# Side chains at the interface of a minibinder and an oxidase-family domain

Our target was a pyridoxamine 5'-phosphate oxidase N-terminal domain-containing protein, and the sequence shown may be just one domain of it. The site spanned several strands, the beginning of a helix and the neighbouring loops, which carried a number of arginines.

Here is the target: MATDPRDPDESYLAFWREPLQCTLTTLRPDGTPHSVPVNVTYDPAAGLARVLAGRTSTKVRNILAGQRAAGVPDGTPAGAPVSVSQHAKGGRWATLEGRAVIRTDPQAVADGERRSTERYGRTPRENPERVVIEIHLTRAMGRA

And here is the starting minibinder, 71 residues long: MSELEKLAKELGNEAYKDVDPKHRKYFAKQLMDLAKEGATSDEIIQFVSEYFDDEKTFELLYRFLEVYKKQ

This is the structural model for those sequences.
């Protein structure tokens, strides 16, 4: 069932607060999917999900390439299409879809780190190559 | 150098093969600090996969985890 990512019900939101490992799917330049484990933070008030990543990772390179392709027509939303998913025992699952851009500014990175600490209970280790995958959400799905 | 330390260094070399060597050593140190702190396999996987997420990297990561689980 699809829902408004800015207005999740409480059980859906609580599911995203559980410190679960997630999967991020990005598209390679040839259109094939790349799926790898990530940690995700969900910010419904801003309509965003965030993933901390190294600037040279395949997932970041895929997003940067997809941003260039997506930005050609006037009125096309910026960012590369991505999804993040998690699932748990009891038939619980959730997927957030959207368009991702890369944030490199120290304030965005610090904000992503604080949010990750809040969800996962561990401060991310210092990483001078860290960037934020900022996902501008278009769809929320699942049952929690 | 212990086998775990050698694998952490190898992971850092692969992750940062095209970047400043100082970052390779820093990565390897952070990975060894996580191991010494008793991090779970999932925590180590998340740390490494933040940096890179290709097949070679995962091969090295699983070799690291095999040694780590025996300690």
């Amino acid at each position: 069932m699809a829902t408004d990512p800015r207005d999740p019900d409480e059980s859906y939101l609580a599911f995203w607060r559980e410190p679960l490992q997630c999967t991020l799917t990005t598209l390679r330049p040839d259109g094939t999917p790349h799926s790898v484990p990530v940690n995700v933070t969900y910010d419904p008030a801003a309509g965003l999900a965030r993933v901390l990543a190294g600037r040279t990772s395949t997932k970041v390179r895929n997003i940067l390439a997809g941003q260039r392709a997506a930005g050609v027509p006037d009125g096309t939303p910026a960012g590369a299409p991505v999804s993040v998913s998690q699932h748990a025992k009891g038939g619980r699952w959730a997927t957030l879809e959207g368009r991702a851009v890369i944030r490199t500014d120290p304030q965005a990175v610090a904000d992503g780190e604080r949010r990750s600490t809040e969800r996962y209970g561990r401060t991310p280790r210092e990483n001078p190559e860290r960037v934020v995958i900022e996902i501008h959400l278009t769809r929320a799905m699942g049952r929690a | 150098m212990s086998e775990l330390e050698k694998l952490a260094k190898e992971l850092g070399n692969e992750a940062y093969k095209d970047v400043d060597p100082k970052h390779r050593k820093y990565f390897a140190k952070q990975l060894m600090d996580l191991a010494k702190e008793g991090a779970t396999s999932d925590e180590i996987i998340q740390f490494v996969s933040e940096y890179f997420d290709d097949e070679k990297t995962f091969e090295l990561l699983y070799r690291f985890l095999e040694v780590y689980k025996k300690q």

Every verdict on binding came from a prediction, as did every structure; nothing was measured. Each variant was made from the best design so far, which I'll call the reference, and was compared with it. Changes were always to the binder.

## The target's strands and nearby loops

Let's begin with D42Q, S49D and E50F, made together in the binder's third helix. With the starting design as the reference, the predicted outcome was a loss. Binder D42 had only grazed target Q21, but S49 had hydrogen-bonded to the backbone of target P37, and E50 had formed a salt bridge with target R130.

The variant could not be placed reliably on the target. Phenylalanine cannot pair with arginine's charge as glutamate does, which may have mattered, but we can't separate the three changes. None was kept.

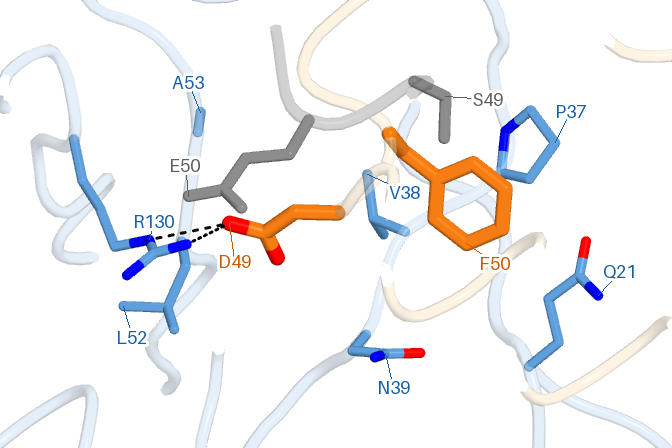
Binder changes E50F and S49D, with old side chains in gray, new ones in orange and target residues, including P37, L52 and R130, in blue. Each close-up shows one of several predicted models, with close polar atoms joined by dashes; a bond that most other predictions lack is treated as absent in the text.

With V19Y, in a binder loop, the modelled interaction benefited. Valine had scarcely reached target T56, whereas tyrosine lay against it and hydrogen-bonded to target R61. A longer side chain with a polar tip plausibly suited this polar patch. Binder Y51 also gained backbone hydrogen bonds to target T56 and S57, although binder H23 lost its hold on target P128 and E129. This variant became the reference.

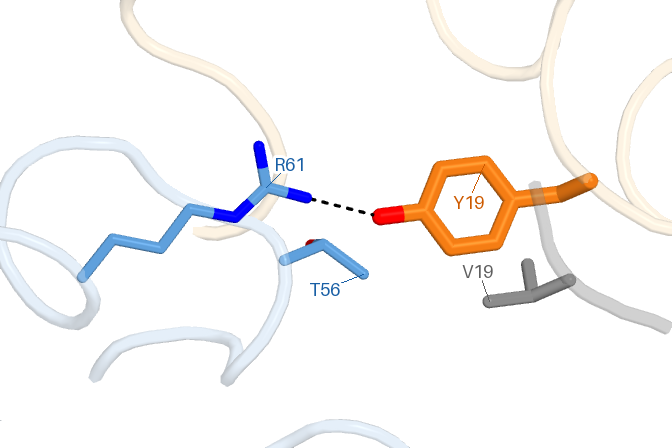
Binder change V19Y beside target T56 and R61.

Carrying L34N, Q46R and F47Y, the design was predicted to be a far weaker binder than the reference. Binder L34 and F47, on the second and third helices, had both rested against target R125, while binder Q46 had met target V38 and N39.

No dependable pose emerged. Perhaps the more polar side chains were poorer partners for the hydrocarbon stretch of target R125, or perhaps the new arginine did not fit. The reference stayed.

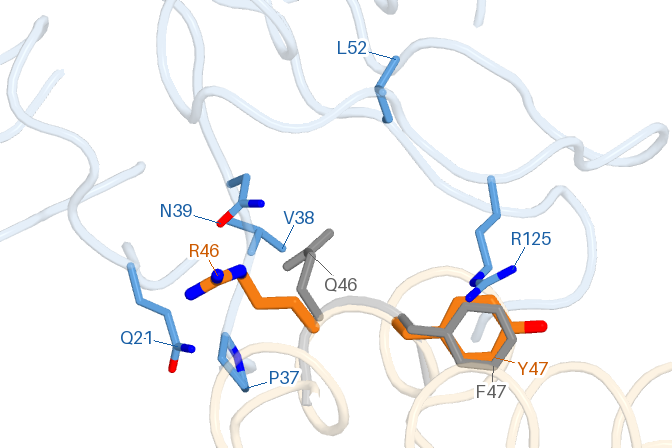
Binder changes Q46R and F47Y, with target residues including V38, N39 and R125.

The combination of D33S, I45K and F52Y made predicted binding far weaker. On the binder's second helix, D33 had formed a salt bridge with target R125, and serine offered just a hydrogen bond. On the third, I45 had sat against target P37, and lysine found no lasting partner. In the following loop, tyrosine only brushed target T56, where F52 had packed. Losing both charge pairing and nonpolar contact could explain the drop, though no single change can be blamed.

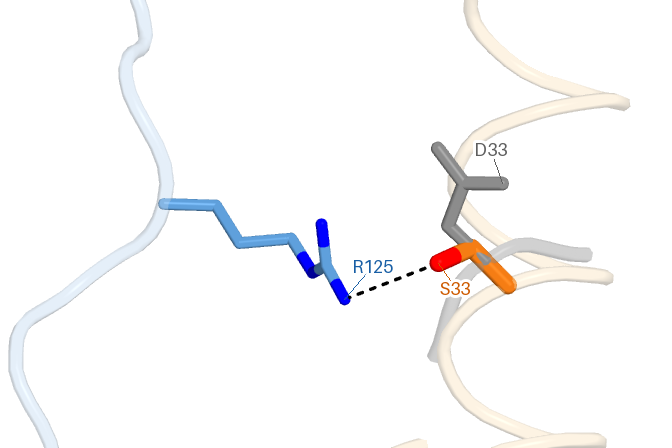
Binder change D33S beside target R125.

In the D53E variant, modelled recognition of the target was far poorer. Why should one extra methylene matter so much? Binder D53, in the loop after the third helix, had nestled among target H34, V36, S57 and T58. It had hydrogen-bonded to the backbone of target T58 and K59 and formed a salt bridge with that lysine.

Backbone amides at the start of a helix welcome a well-placed carboxylate. Glutamate kept the charge yet gave no trustworthy pose, so I infer that the exact reach mattered.

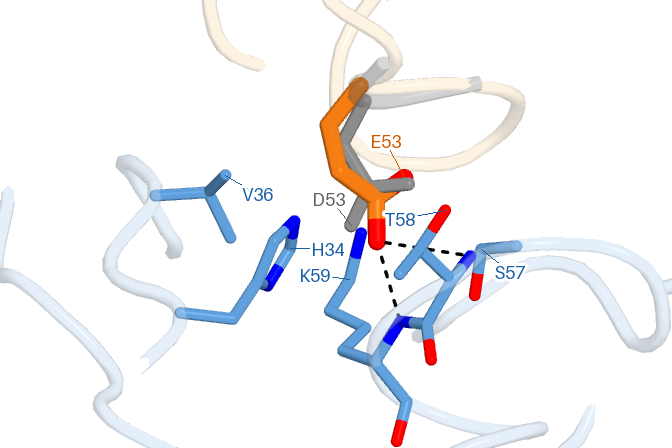
Binder change D53E among target H34, V36, S57, T58 and K59.

## Along the target loop around R125 and P128

For F47L, set against the reference, the computed outcome was a loss. The phenylalanine on the binder's third helix had leaned on target R125, which leucine hardly reached. The backbone hydrogen bond between binder Y51 and target S57 went too. Leucine is hydrophobic as well, so the likely shortfall was its length or shape. The reference still carried only V19Y.

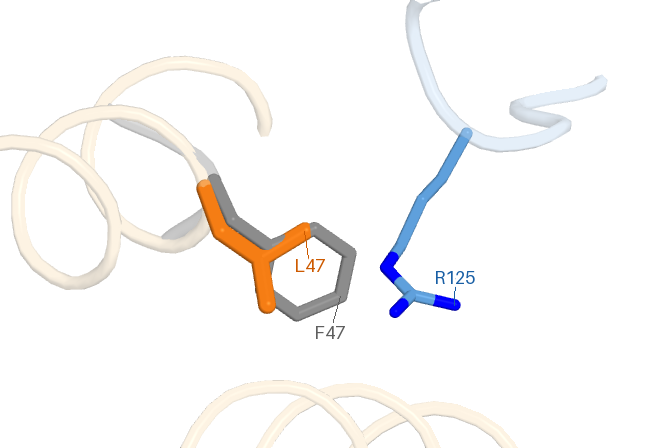
Binder change F47L beside target R125.

When Y26M, Q46A and Y51Q came together, the predicted interaction benefited. On the binder's second helix, Y26 had only skimmed target E126, and methionine settled against target P128. On the third, alanine gave up the packing and hydrogen bonding of Q46 around target V38 and N39. Binder Q51 stayed against target N127 but lacked the hydrogen bonds seen with tyrosine.

Meanwhile, binder Y19 gained contacts with target T56 and E129. Smaller side chains may have let the surfaces settle differently, but these mixed gains and losses don't identify a cause. All three changes were carried forward.

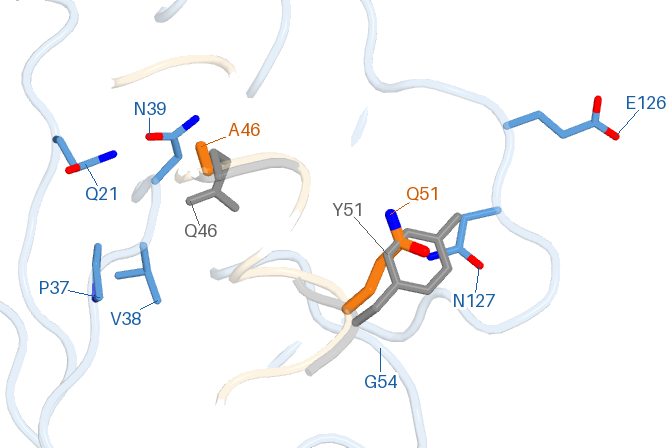
Binder changes Y51Q and Q46A, with target residues including V38, N39, E126 and N127.

Carrying H23L, the design was expected to bind more strongly than the reference. Histidine, on the binder's second helix, had by now only a glancing contact with target E129. Leucine instead lay against target P128, while binder M26 lost that contact. A proline ring offers a nonpolar surface, and leucine may simply have been well positioned to cover it. H23L joined the reference.

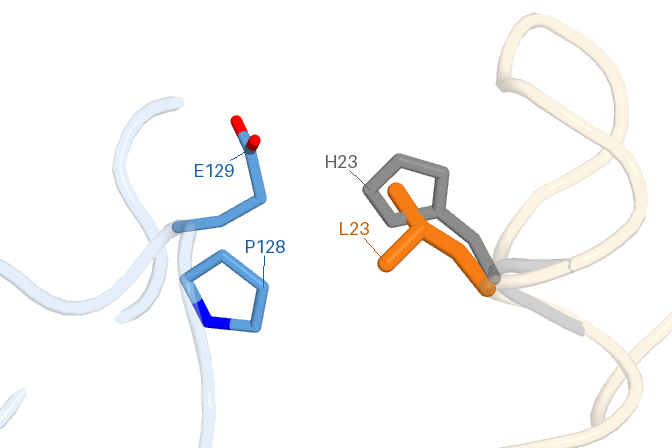
Binder change H23L near target P128 and E129.

## The binder's third and fourth helices and the loop between them

F58M made essentially no difference to predicted binding. On the binder's fourth helix, phenylalanine had covered target V36 and P37, and methionine kept only the contact with P37. A flexible hydrophobic side chain was apparently enough here. The reference retained F58.

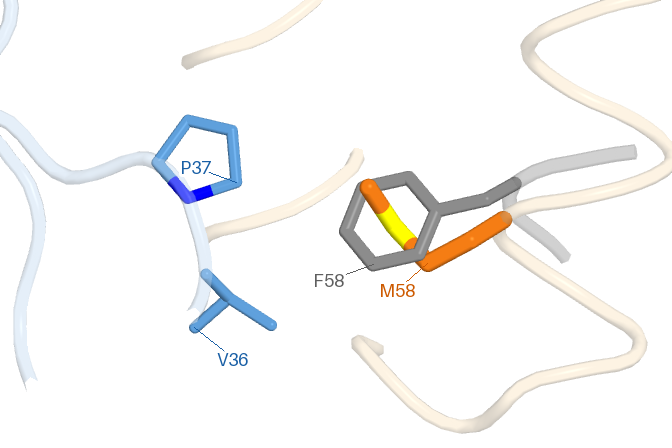
Binder change F58M beside target V36 and P37.

In the Y62S variant, computed recognition of the target was intact. This position also lay on the binder's fourth helix, and neither tyrosine nor serine made persistent contact with the target. That probably explains why removing a whole ring mattered so little. The change was not adopted.

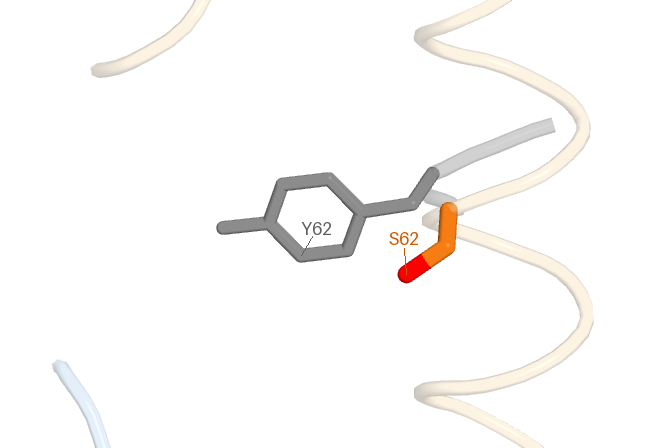
Binder change Y62S, with no target residue near enough to be drawn.

For L23I, I45E and D53T together, the predicted result against the reference was a large loss. Binder L23 and I45 had rested on target P128 and P37 respectively, and binder D53 had held the polar network at target T58 and K59.

The variant's position on the target was uncertain, so we have no new contacts to read. Threonine cannot make aspartate's salt bridge, and D53E had already shown that position to be sensitive. Still, a charge at binder position 45 or different branching at 23 could have contributed.

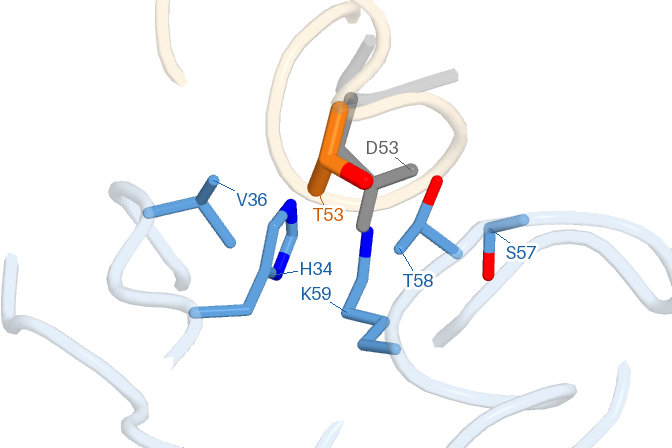
Binder change D53T, with the variant laid onto the reference's pose, among target H34, V36, S57, T58 and K59.

With D42N, in the binder's third helix, the modelled interaction suffered. The backbone hydrogen bond to target Q21 survived, asparagine added packing against that residue, and binder M26 regained target P128. So the contacts don't explain this result. Removing a negative charge from a binder facing an arginine-rich site is one possible reason. D42 stayed.

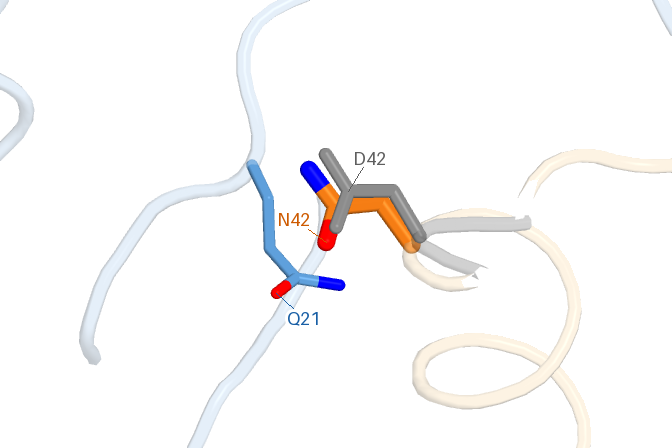
Binder change D42N beside target Q21.

Carrying F52G, the design was predicted to be a stronger binder than the reference. This phenylalanine, next to D53 in the binder's loop, had been making only marginal contact with target T56, and glycine made no steady contact at all.

The gains appeared elsewhere: binder Y16 hydrogen-bonded to target N127, binder Y19 did the same with target R55, and binder Q51 moved against target G54. My reading is that less bulk, or glycine's greater backbone freedom, let other residues fit more closely. This variant became the reference.

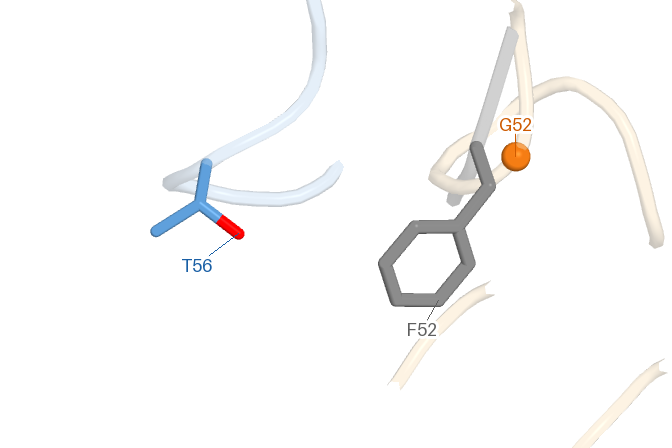
Binder change F52G near target T56.

## The binder's third helix and its partners

I45H made computed binding weaker. Histidine still lay against target P37, as isoleucine had, but binder D42 lost its packing with target Q21, and binder Q51 lost a hydrogen bond to the backbone of target S57. A flat, polar ring was probably a poorer match for the proline than an aliphatic side chain. That also fits the losses in the combinations that put lysine or glutamate here. I45 was retained.

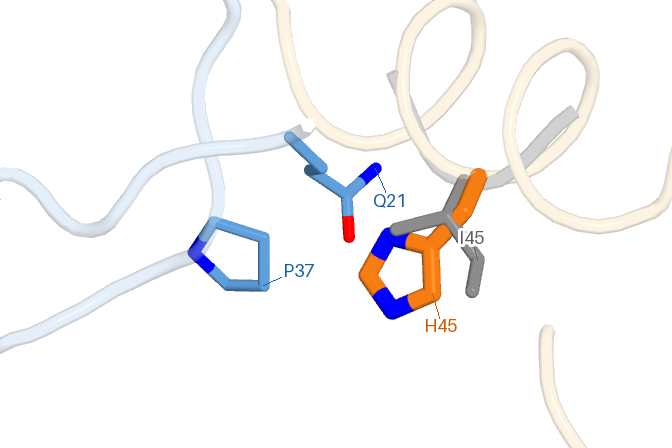
Binder change I45H beside target Q21 and P37.

In the F47M variant, predicted recognition was about as good as before. Methionine preserved phenylalanine's packing against target R125, while binder Y19 and Q51 traded some contacts for others. Remember that leucine, in an earlier reference, had fallen short of this arginine. Taken together, the two variants suggest that reach mattered more than an aromatic ring. The reference kept F47.

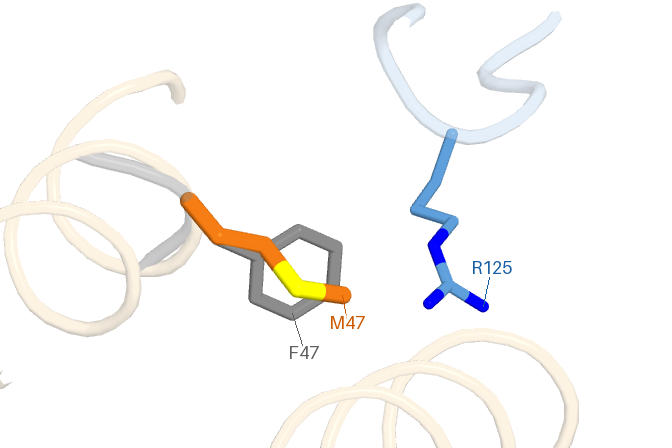
Binder change F47M beside target R125.

For E43Q, the modelled outcome relative to the reference was a wash. Glutamate had formed a salt bridge with target R122, and glutamine simply rested against it, while binder L34 lost contact with that arginine. Binder E37 also paired with target R122, which may have made the charge at position 43 dispensable. The reference was unchanged.

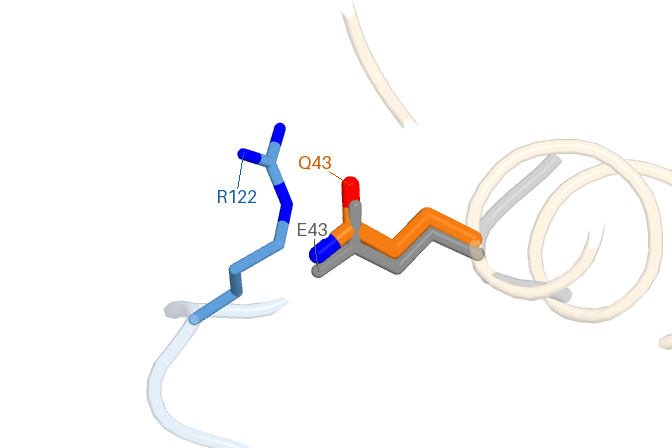
Binder change E43Q beside target R122.

With E50L, the predicted interaction suffered. Leucine preserved the packing against target L52 and A53, along with the backbone hydrogen bonds to target G54 and K59. What it could not preserve was the salt bridge with target R130, and binder Y19 and L23 lost contacts as well. The charge therefore seems to have been useful, in keeping with the earlier combination containing E50F. E50 stayed.

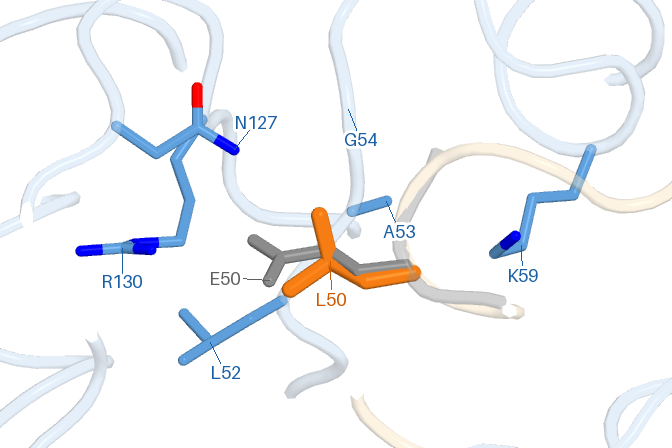
Binder change E50L among target residues including L52, A53, G54 and R130.

## The interface as a whole

The best design overall was the F52G variant, which also carried V19Y, H23L, Y26M, Q46A and Y51Q. It ranked far above the start in predicted binding, and its interface was modelled with confidence.

Here is its sequence: MSELEKLAKELGNEAYKDYDPKLRKMFAKQLMDLAKEGATSDEIIAFVSEQGDDEKTFELLYRFLEVYKKQ

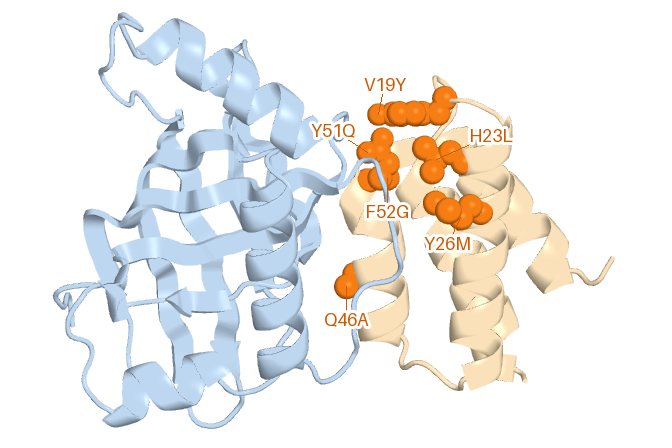
The whole final complex, with the target in pale blue, the binder in pale orange and the side chains that differ from the start as orange spheres.

So what did this target want from a binder? The predictions favored well-placed acidic side chains: aspartate at binder position 53 against target T58 and K59, glutamate at 50 facing target R130 and, for less clear reasons, aspartate at 42. Binder D33 and E37 also paired with target arginines, although neither was tested alone.

Around those charges, the predictions favored nonpolar packing, with binder I45 on target P37, binder L23 on target P128, and phenylalanine or methionine at binder position 47 along target R125. In the binder's loops they preferred tyrosine at 19 and glycine at 52. Binder M26, A46 and Q51 were supported only as a set, while positions 43, 58 and 62 tolerated the changes tried.

As for what to avoid, the predictions argued against lengthening binder D53, removing the charge at 42 or 50, putting a polar side chain at 45, or shortening the reach at 47. Even a conservative-looking change could be costly where the modelled fit was close.